# Reading a nanobody interface, swap by swap

The target is phosphoribosylpyrophosphate synthetase from Pricia antarctica, possibly a single domain of it: MEDEYAKHELEFIKEYKEKGFTDNFRIVKGKLISSETSQEFEPTDLMIMGENRFEGMSNPSDLSILYAIKAPDGLKGTLLMAYGPNADISQHEFIEQIPEADQADRVDEPL

The starting binder is a nanobody (VHH): DVQLVESGGGLVQPGGSLRLSCAASESSISGYRIAWYRQGPGEQRELVAVIEPVGAAVYADSVKGRFTISRDNAKNMVYLLMSNLRPEDTAVYYCNRRANNPWGQGTQVTVSS

Predicted structure:
């Protein structure tokens, strides 16, 4: 189950790394935090450059979304969000506030 | 971008139910995440529920178990079914693709005896 999920996740992460999105982001207490620099960002500092959805083999409610995010000063990375039974709407609330890049500037597949 | 129109609000007694509708006026919503927000009197707008293109959803703790977000891509519609309504659910309800997109007029839900 998680091995198949991790394989899809790893493939998307690899593709984004090839495009320069190498940082690992996480959301803690309403801030996006860079794992590489420990810098904290507000949603309005950020831009969503892509997103990919994938689901677990046994249950669509195990949906995950991988975001490619551009932060100030050239910092680019990915953020993984989950929709499972323990999904936290406050993390989704943070994501909803981040501007999306125009279609021509995105680095993901068109939906 | 995509303009969304909210409808279905009204006056309802505590414990009652309403179904809100979110209709796209110009473009398909089938590939977009859609969210419902609400803004009570004197309050900031808050996220209530989010639905992904494939139907996965997340809810605010205050509405879990009472509200259900759903979508019908063929009809270009998103719905919010609100059950067991409480006075604190009184608000103008909005649907949107993203919080930074233009907001519609919303639809008023009033829960009062």
């Amino acid at each position: 189950m998680e091995d198949e999920y991790a394989k899809h996740e790893l493939e998307f992460i690899k593709e984004y790394k090839e495009k320069g999105f190498t940082d690992n982001f996480r959301i803690v207490k309403g801030k996006l935090i860079s794992s590489e620099t420990s810098q904290e960002f507000e949603p309005t500092d950020l831009m969503i450059m892509g997103e990919n959805r994938f689901e677990g083999m046994s249950n669509p409610s195990d949906l995950s979304i991988l975001y490619a995010i551009k932060a100030p000063d050239g910092l680019k990375g990915t953020l993984l969000m989950a929709y499972g039974p323990n999904a936290d709407i406050s993390q989704h609330e943070f994501i909803e506030q981040i501007p999306e890049a125009d279609q021509a500037d995105r680095v993901d597949e068109p939906l | 971008d995509v303009q969304l129109v909210e409808s279905g609000g009204g006056l309802v007694q505590p414990g009652g139910s309403l179904r809100l509708s979110c209709a796209a006026s110009e473009s398909s919503i089938s590939g977009y995440r859609i969210a419902w927000y609400r803004q009570g009197p004197g309050e900031q707008r808050e996220l209530v529920a989010v639905i992904e293109p494939v139907g996965a959803a997340v809810y605010a703790d205050s509405v879990k178990g009472r509200f259900t977000i759903s979508r019908d891509n063929a009809k270009n519609m998103v719905y919010l079914l609100m059950s067991n309504l409480r006075p604190e659910d009184t608000a103008v309800y909005y649907c949107n693709r993203r919080a930074n997109n233009p907001w519609g007029q919303g639809t008023q839900v009033t829960v009062s005896s």

The site on the target combines a helix bearing I89, H92, E93 and E96, strand residues R53 and Y67, and loop residues including L63, Y83 and E100. Numbering runs sequentially along each chain and follows no antibody scheme.

All structures and outcomes here are computed, and none has been checked by experiment. Each trial makes one or more swaps in the working design, the best binder so far, and is judged against it.

## Trial 1: V50W

Q: Binder V50, in CDR2, only grazes target Y83. Does predicted binding rise after V50W?

A: No, it falls sharply, and the model cannot place the binder with confidence. Tryptophan probably needs far more room than this position offers.

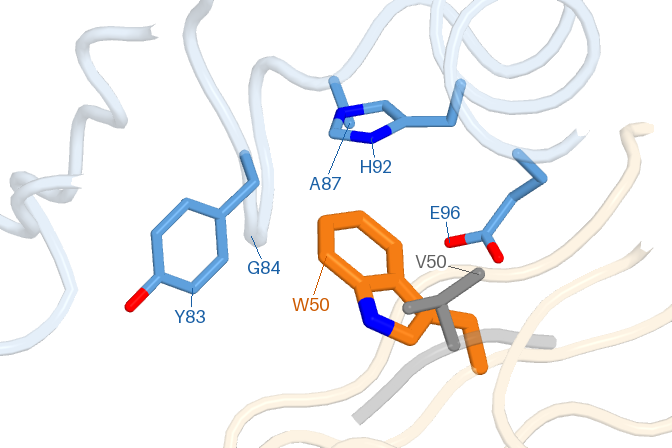
V50W near target Y83, H92 and E96, with the old side chain gray, the new one orange and target residues blue. These views use one predicted model apiece and draw its polar contacts as dashes; the description keeps to bonds found in a majority of the models.

## Trial 2: A56V/V58W

Q: In CDR2, A56 rests against target L63 and Y83, and V58 against Y83, A87, I89 and H92. Does A56V/V58W help or harm predicted binding?

A: It harms it, leaving no reliable pose. Both swaps add bulk where the surfaces already meet, so crowding is plausible at either position.

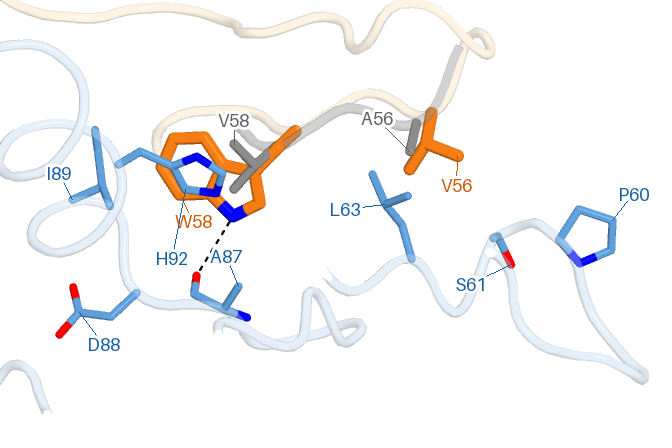
A56V/V58W with target L63, A87, I89 and H92.

## Trial 3: V58N

Q: Binder V58 lies on the patch formed by target Y83, A87, I89 and H92. Does V58N give better predicted affinity than the working design has?

A: No, much poorer, with no dependable placement. Asparagine is near valine in size but polar, suggesting that this largely nonpolar patch prefers a compact hydrophobic partner.

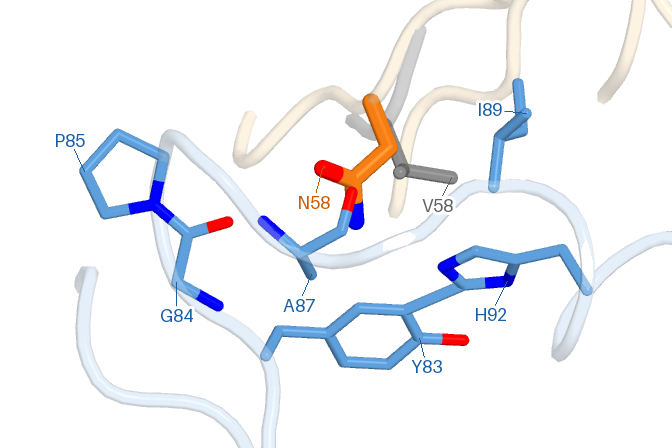
V58N with target Y83, A87, I89 and H92.

## Trial 4: A56S/R98M

Q: Binder A56 touches target L63 and Y83, while R98 in CDR3 forms a salt bridge with target E100. Is the A56S/R98M version predicted to be the better binder?

A: No, it is a far poorer one, and its pose is uncertain. Methionine cannot pair with a negative charge, and serine puts a hydroxyl beside nonpolar groups. Either could be responsible.

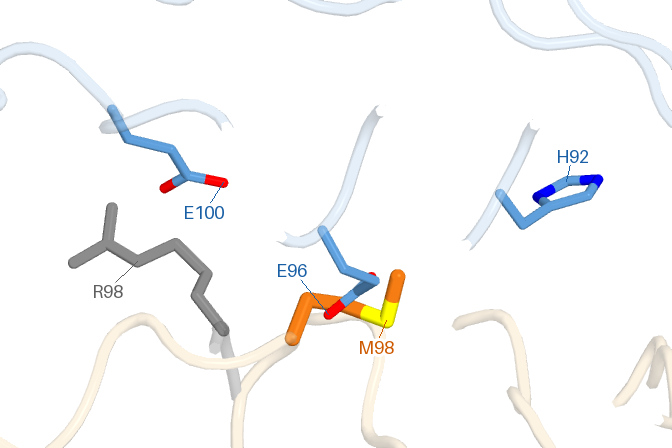
R98M near target H92, E96 and E100, with the variant laid onto the earlier design's pose.

## Trial 5: E52Y/P53T/V58Y

Q: In CDR2, E52 makes a salt bridge to target R53 and a hydrogen bond to Y83. Binder P53 leans on that same arginine, and V58 on the patch around target I89. Might E52Y/P53T/V58Y be expected to bind more poorly?

A: Yes, poorer binding is expected, and no convincing pose emerges. Losing the acid, freeing the backbone from proline and adding bulky rings could all contribute.

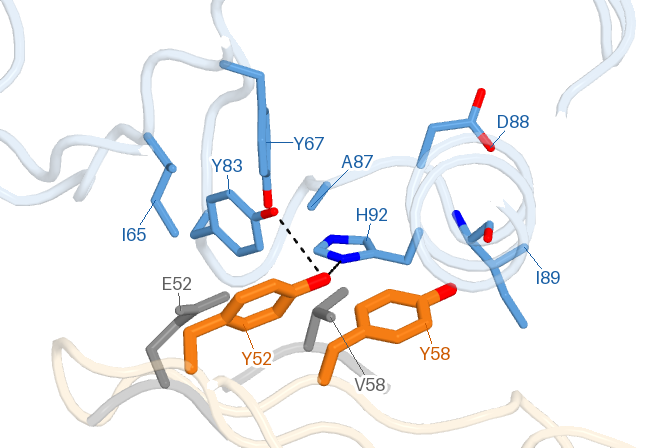
E52Y and V58Y with target Y67, Y83, I89 and H92.

## Trial 6: G31N/E52D/A56G

Q: Binder G31, in CDR1, brushes target L111. E52 pairs with target R53 and, like A56, touches L63 and Y83. Does G31N/E52D/A56G give the target a stronger predicted partner?

A: Yes, a stronger one, which becomes the working design. N31 settles against L111, D52 keeps the salt bridge, and G56 only skims Y83. Binder A57 gains a backbone hydrogen bond to target G84, and binder R33 no longer sits close to the like-charged target R53. Smaller side chains may let CDR2 seat more closely, though no single swap can take the credit.

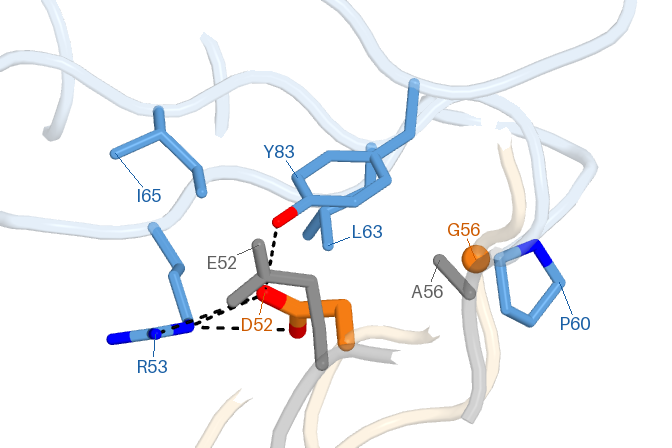
E52D and A56G with target R53, L63 and Y83.

## Trial 7: R33E/Y59F

Q: Binder R33, in CDR1, hydrogen-bonds to target Y67, Y83 and H92 and forms a salt bridge with E96. Y59, in CDR2, hardly reaches target I89. Does modelled binding rise after R33E/Y59F?

A: No, it drops steeply, and the binder has no trustworthy pose. The charge reversal is the likelier cause, since it would set one glutamate against another.

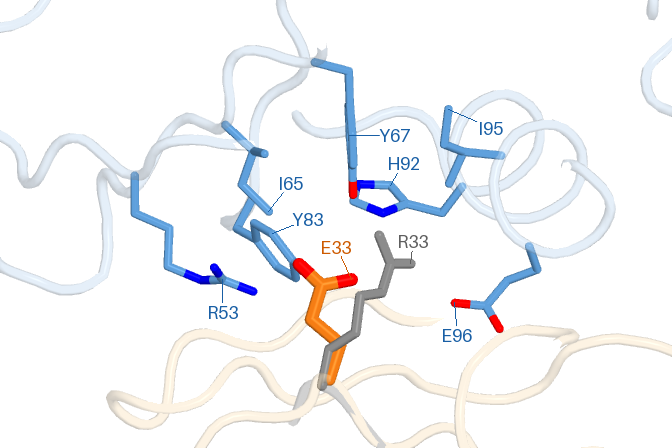
R33E near target Y67, Y83, H92 and E96, with the variant laid onto the earlier design's pose.

## Trial 8: R33A/P53G/Y59F

Q: Binder R33 holds its polar network around target E96, P53 rests on target R53, and Y59 grazes target I89. Does R33A/P53G/Y59F help or harm predicted binding?

A: It harms it badly, and the model finds no firm placement. Alanine cannot supply arginine's side-chain bonds, while glycine may loosen CDR2. Their effects cannot be separated here.

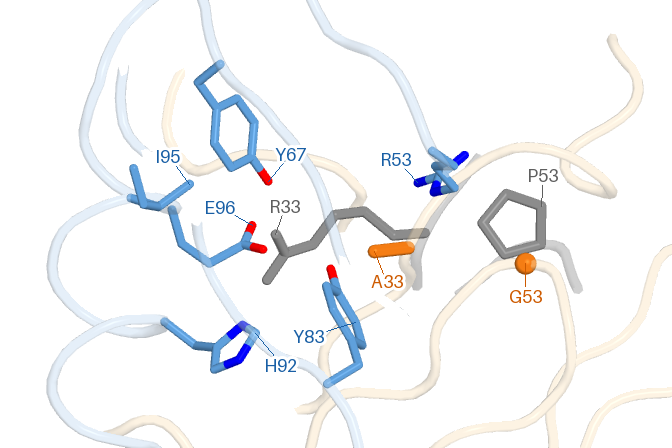
R33A and P53G with target R53, Y67, Y83 and E96.

## Trial 9: R33L/R98G

Q: Binder R33 pairs with target E96. R98 pairs with target E100 and hydrogen-bonds to the backbone of I95. Does R33L/R98G give better computed affinity?

A: No, far poorer, without a credible pose. Neither leucine nor glycine offers a charge or a side-chain hydrogen bond, so the acidic stretch of the target probably loses important partners.

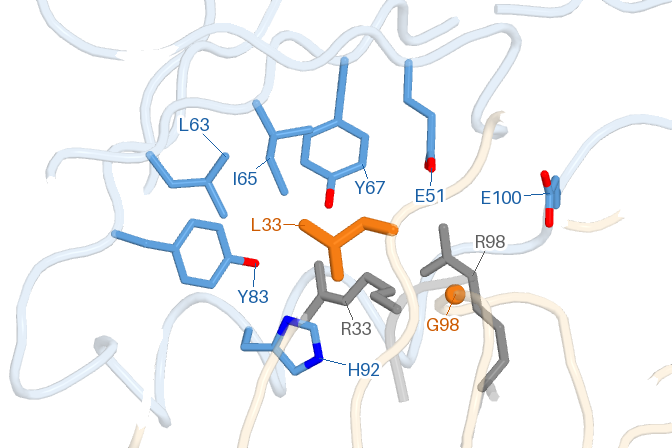
R33L/R98G with target Y67, Y83, H92 and E100.

## Trial 10: R98Y

Q: Binder R98 reaches both target E100 and the I95 backbone. Is the R98Y version predicted to bind better than the working design?

A: No, it is much poorer and cannot be placed reliably. This lone swap shows that position 98 matters in its own right. Like methionine and glycine, tyrosine lacks arginine's positive, flexible, hydrogen-bonding reach, which may explain the loss.

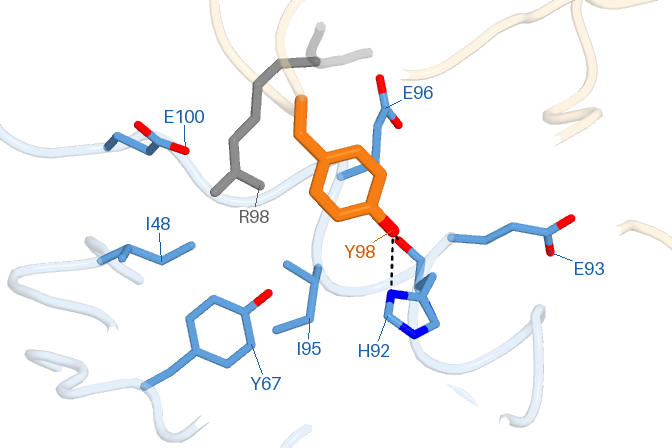
R98Y with target I95, E96 and E100.

## Trial 11: A57L/Y59F

Q: In CDR2, A57 bonds backbone to backbone with target G84, and Y59 just brushes target I89. Might A57L/Y59F be expected to bind more poorly?

A: No, it should bind better, and both swaps enter the working design. The two positions keep their former contacts. Elsewhere, binder R33 gains packing on target H92, V54 on target R53, and A99 shifts its packing from target E96 to Q97. The benefit may be indirect, through the way the loops sit.

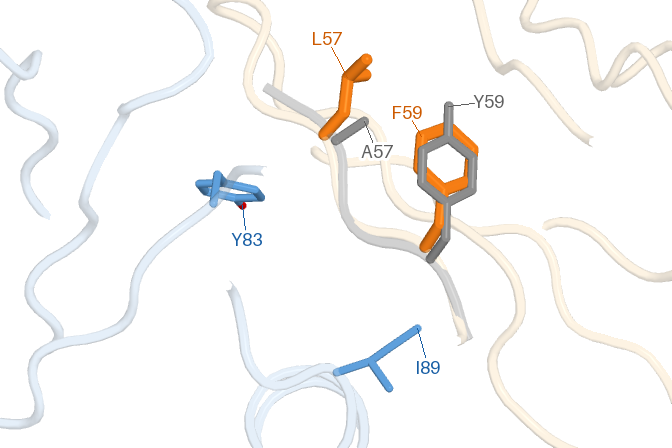
A57L/Y59F with target Y83 and I89.

## Trial 12: F59Y

Q: Binder F59 has only a glancing contact with target I89. Does F59Y give the target a stronger predicted partner?

A: No, a roughly equivalent one, so F59 stays. Tyrosine makes the same faint contact. The hydroxyl seems unimportant, which points to A57L as the source of the previous gain and to the companion swaps as the trouble in trials 7 and 8.

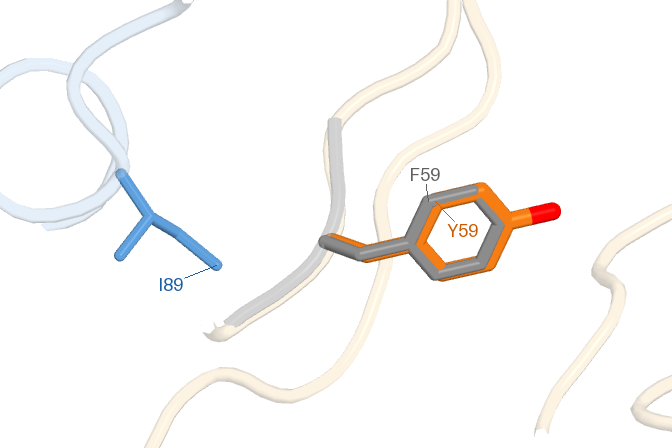
F59Y beside target I89.

## Trial 13: V54L

Q: Binder V54, in CDR2, lies against target R53 and L63. Does predicted binding rise after V54L?

A: Yes, it rises, and L54 joins the working design. Leucine keeps the same partners, although binder R33 gives up its packing on target H92. The longer hydrophobic side chain may cover L63 and the arginine's nonpolar stem more fully.

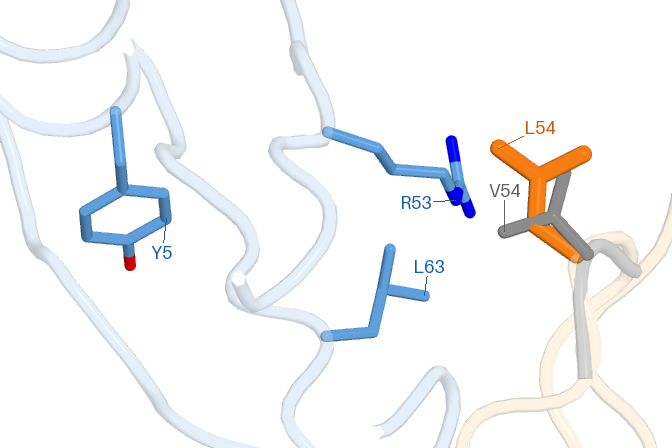
V54L with target Y5, R53 and L63.

## Trial 14: V58Y

Q: Binder V58 now nestles against target A87, I89 and H92. Does V58Y on its own help or harm predicted binding?

A: It harms it greatly, and the pose becomes uncertain. Taken with the tryptophan and asparagine variants, this suggests that position 58 needs to be both small and nonpolar.

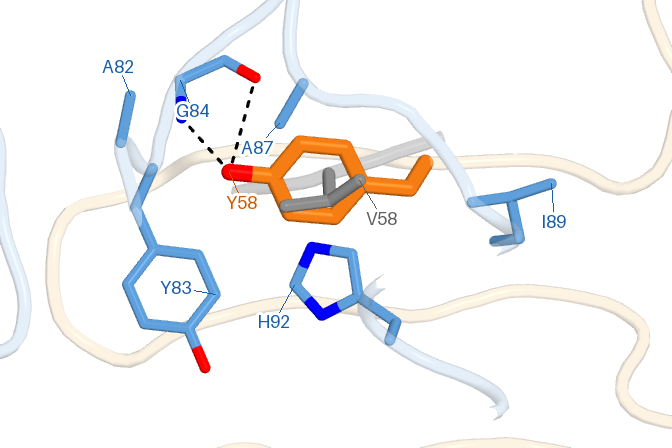
V58Y with target Y83, A87, I89 and H92.

## Trial 15: D52E/L54N/F59Y

Q: Binder D52 pairs with target R53, hydrogen-bonds to Y83 and touches L63. L54 covers target R53 and L63, and F59 grazes I89. Does D52E/L54N/F59Y give better predicted affinity?

A: No, much poorer. E52 keeps its polar bonds but leaves L63, while N54 retains its neighbours and reaches target Y5. Binder R33 loses its hydrogen bonds to target Y83 and H92, and R97 its salt bridge to E100. Since F59Y alone changes little, the longer acid or the polar residue at 54 probably unsettles the fit.

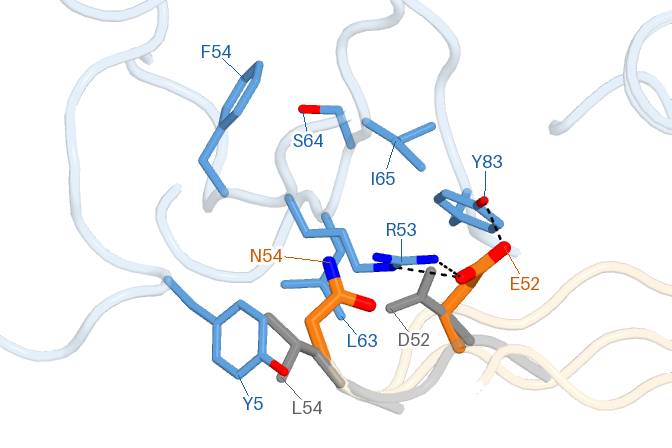
D52E and L54N with target Y5, R53, L63 and Y83.

## Trial 16: L54Q/L57S/R97Y

Q: Binder L54 sits on target R53 and L63, L57 bonds to the G84 backbone, and R97 in CDR3 pairs with target E100. Is L54Q/L57S/R97Y predicted to be the better binder?

A: No, it is a far poorer one. Q54 and S57 keep those contacts, but Y97 has no salt bridge and only brushes target E96. Binder N31 leaves target L111, while A99 gains packing on E96. The lost charge and the more polar CDR2 are both plausible causes.

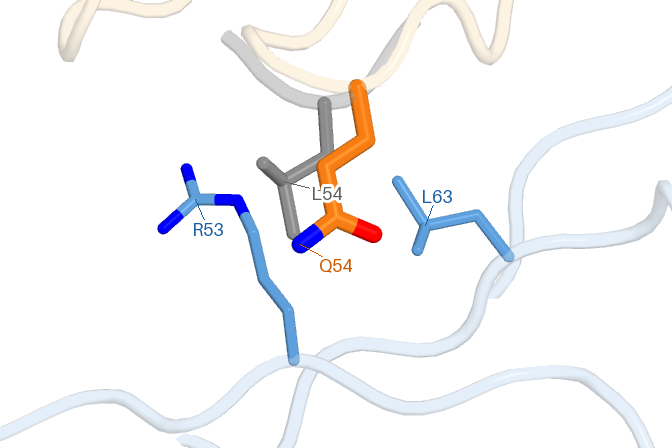
L54Q with target R53 and L63.

## Trial 17: D52N/P53V/R98V

Q: Binder D52 pairs with target R53, and binder P53 rests on target R53 and L111. R98 lies along target E96 and E100, bonding to the backbone at I95 and I98. Might D52N/P53V/R98V be expected to bind more poorly?

A: Yes, far poorer binding is expected. N52 bonds instead to the backbone of target T44 and L46, and neither new valine holds a steady contact. Binder R33 loses its bonds to target Y83 and H92, and V58 leaves A87. The binder appears to shift, perhaps because charged anchors in both CDR2 and CDR3 are gone.

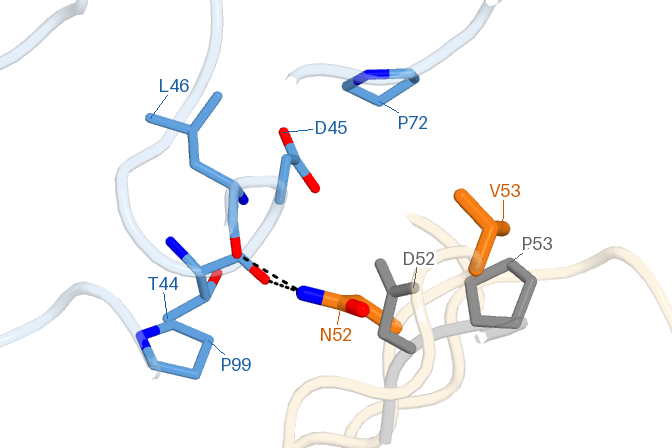
D52N and P53V near target T44, D45 and L46, with the earlier binder laid onto the variant's pose.

## Trial 18: D52E/L57T

Q: Binder D52 meets target R53, L63 and Y83, and L57 bonds to the backbone of target G84. Does D52E/L57T give the target a stronger predicted partner?

A: No, a much weaker one. E52 keeps the salt bridge and touches target I65, but loses L63 and the hydrogen bond to Y83. T57 keeps the backbone bond. Binder L54 leaves target R53 and A99 loses its hold on E96 and Q97, although A60 gains I89. The longer acid may displace the loop, but threonine could share the blame.

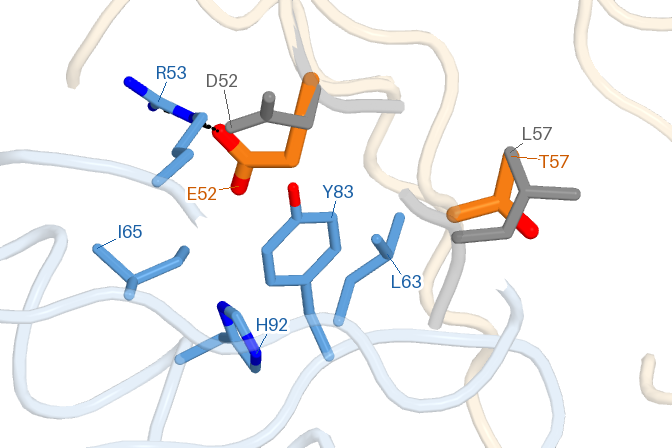
D52E/L57T with target R53, L63, I65 and Y83.

## Trial 19: P53M

Q: Binder P53 is in contact with target R53 and L111. Does predicted binding rise after P53M?

A: No, it falls. Methionine keeps R53 but loses L111, while binder A60 picks up target I89. Proline's rigid ring may help shape CDR2, which would also fit the poorer variants carrying threonine, glycine or valine here.

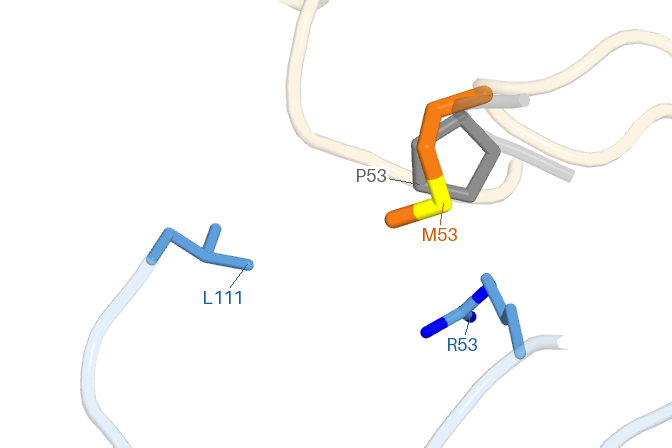
P53M with target R53 and L111.

## The resulting design

The best design overall comes from trial 13 and carries G31N/E52D/V54L/A56G/A57L/Y59F. Its modelled interface is confident, and it is predicted to bind far better than the starting nanobody.

Its sequence is: DVQLVESGGGLVQPGGSLRLSCAASESSISNYRIAWYRQGPGEQRELVAVIDPLGGLVFADSVKGRFTISRDNAKNMVYLLMSNLRPEDTAVYYCNRRANNPWGQGTQVTVSS

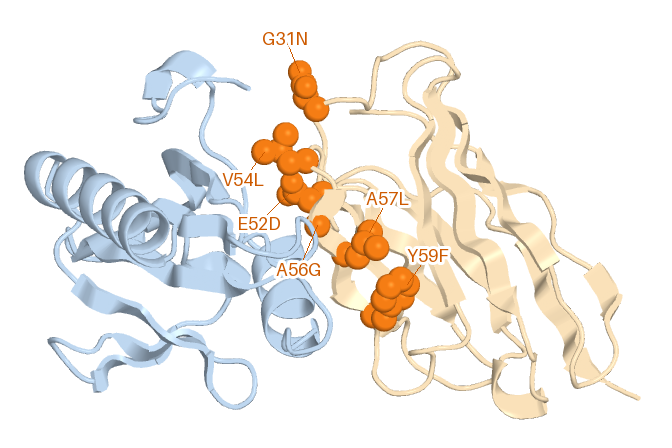
The whole final complex, with the target pale blue, the binder pale orange and side chains that differ from the start as orange spheres.

## What this target wants

The predictions favor arginines facing the target's acidic stretch. Binder R33 pairs with target E96 and bonds to Y67, Y83 and H92, while R97 and R98 meet E100. Only R98 is tested alone, so its case is the firmest.

Around target R53 and L63, they favor a short acid at binder position 52, proline at 53 and leucine at 54. Small, hydrophobic V58 suits target A87, I89 and H92, beside the untested framework residue L47. Leucine is preferred at 57, although the bond it makes to target G84 uses only backbone. N31 and G56 belong to a beneficial set whose individual shares are unknown, and position 59 accepts phenylalanine or tyrosine.

The predictions argue against tryptophan at 50, large rings or asparagine at 58, and replacing P53 or the interface arginines. Combinations that lengthen or neutralize D52, or make positions 54 and 57 polar, also fare poorly.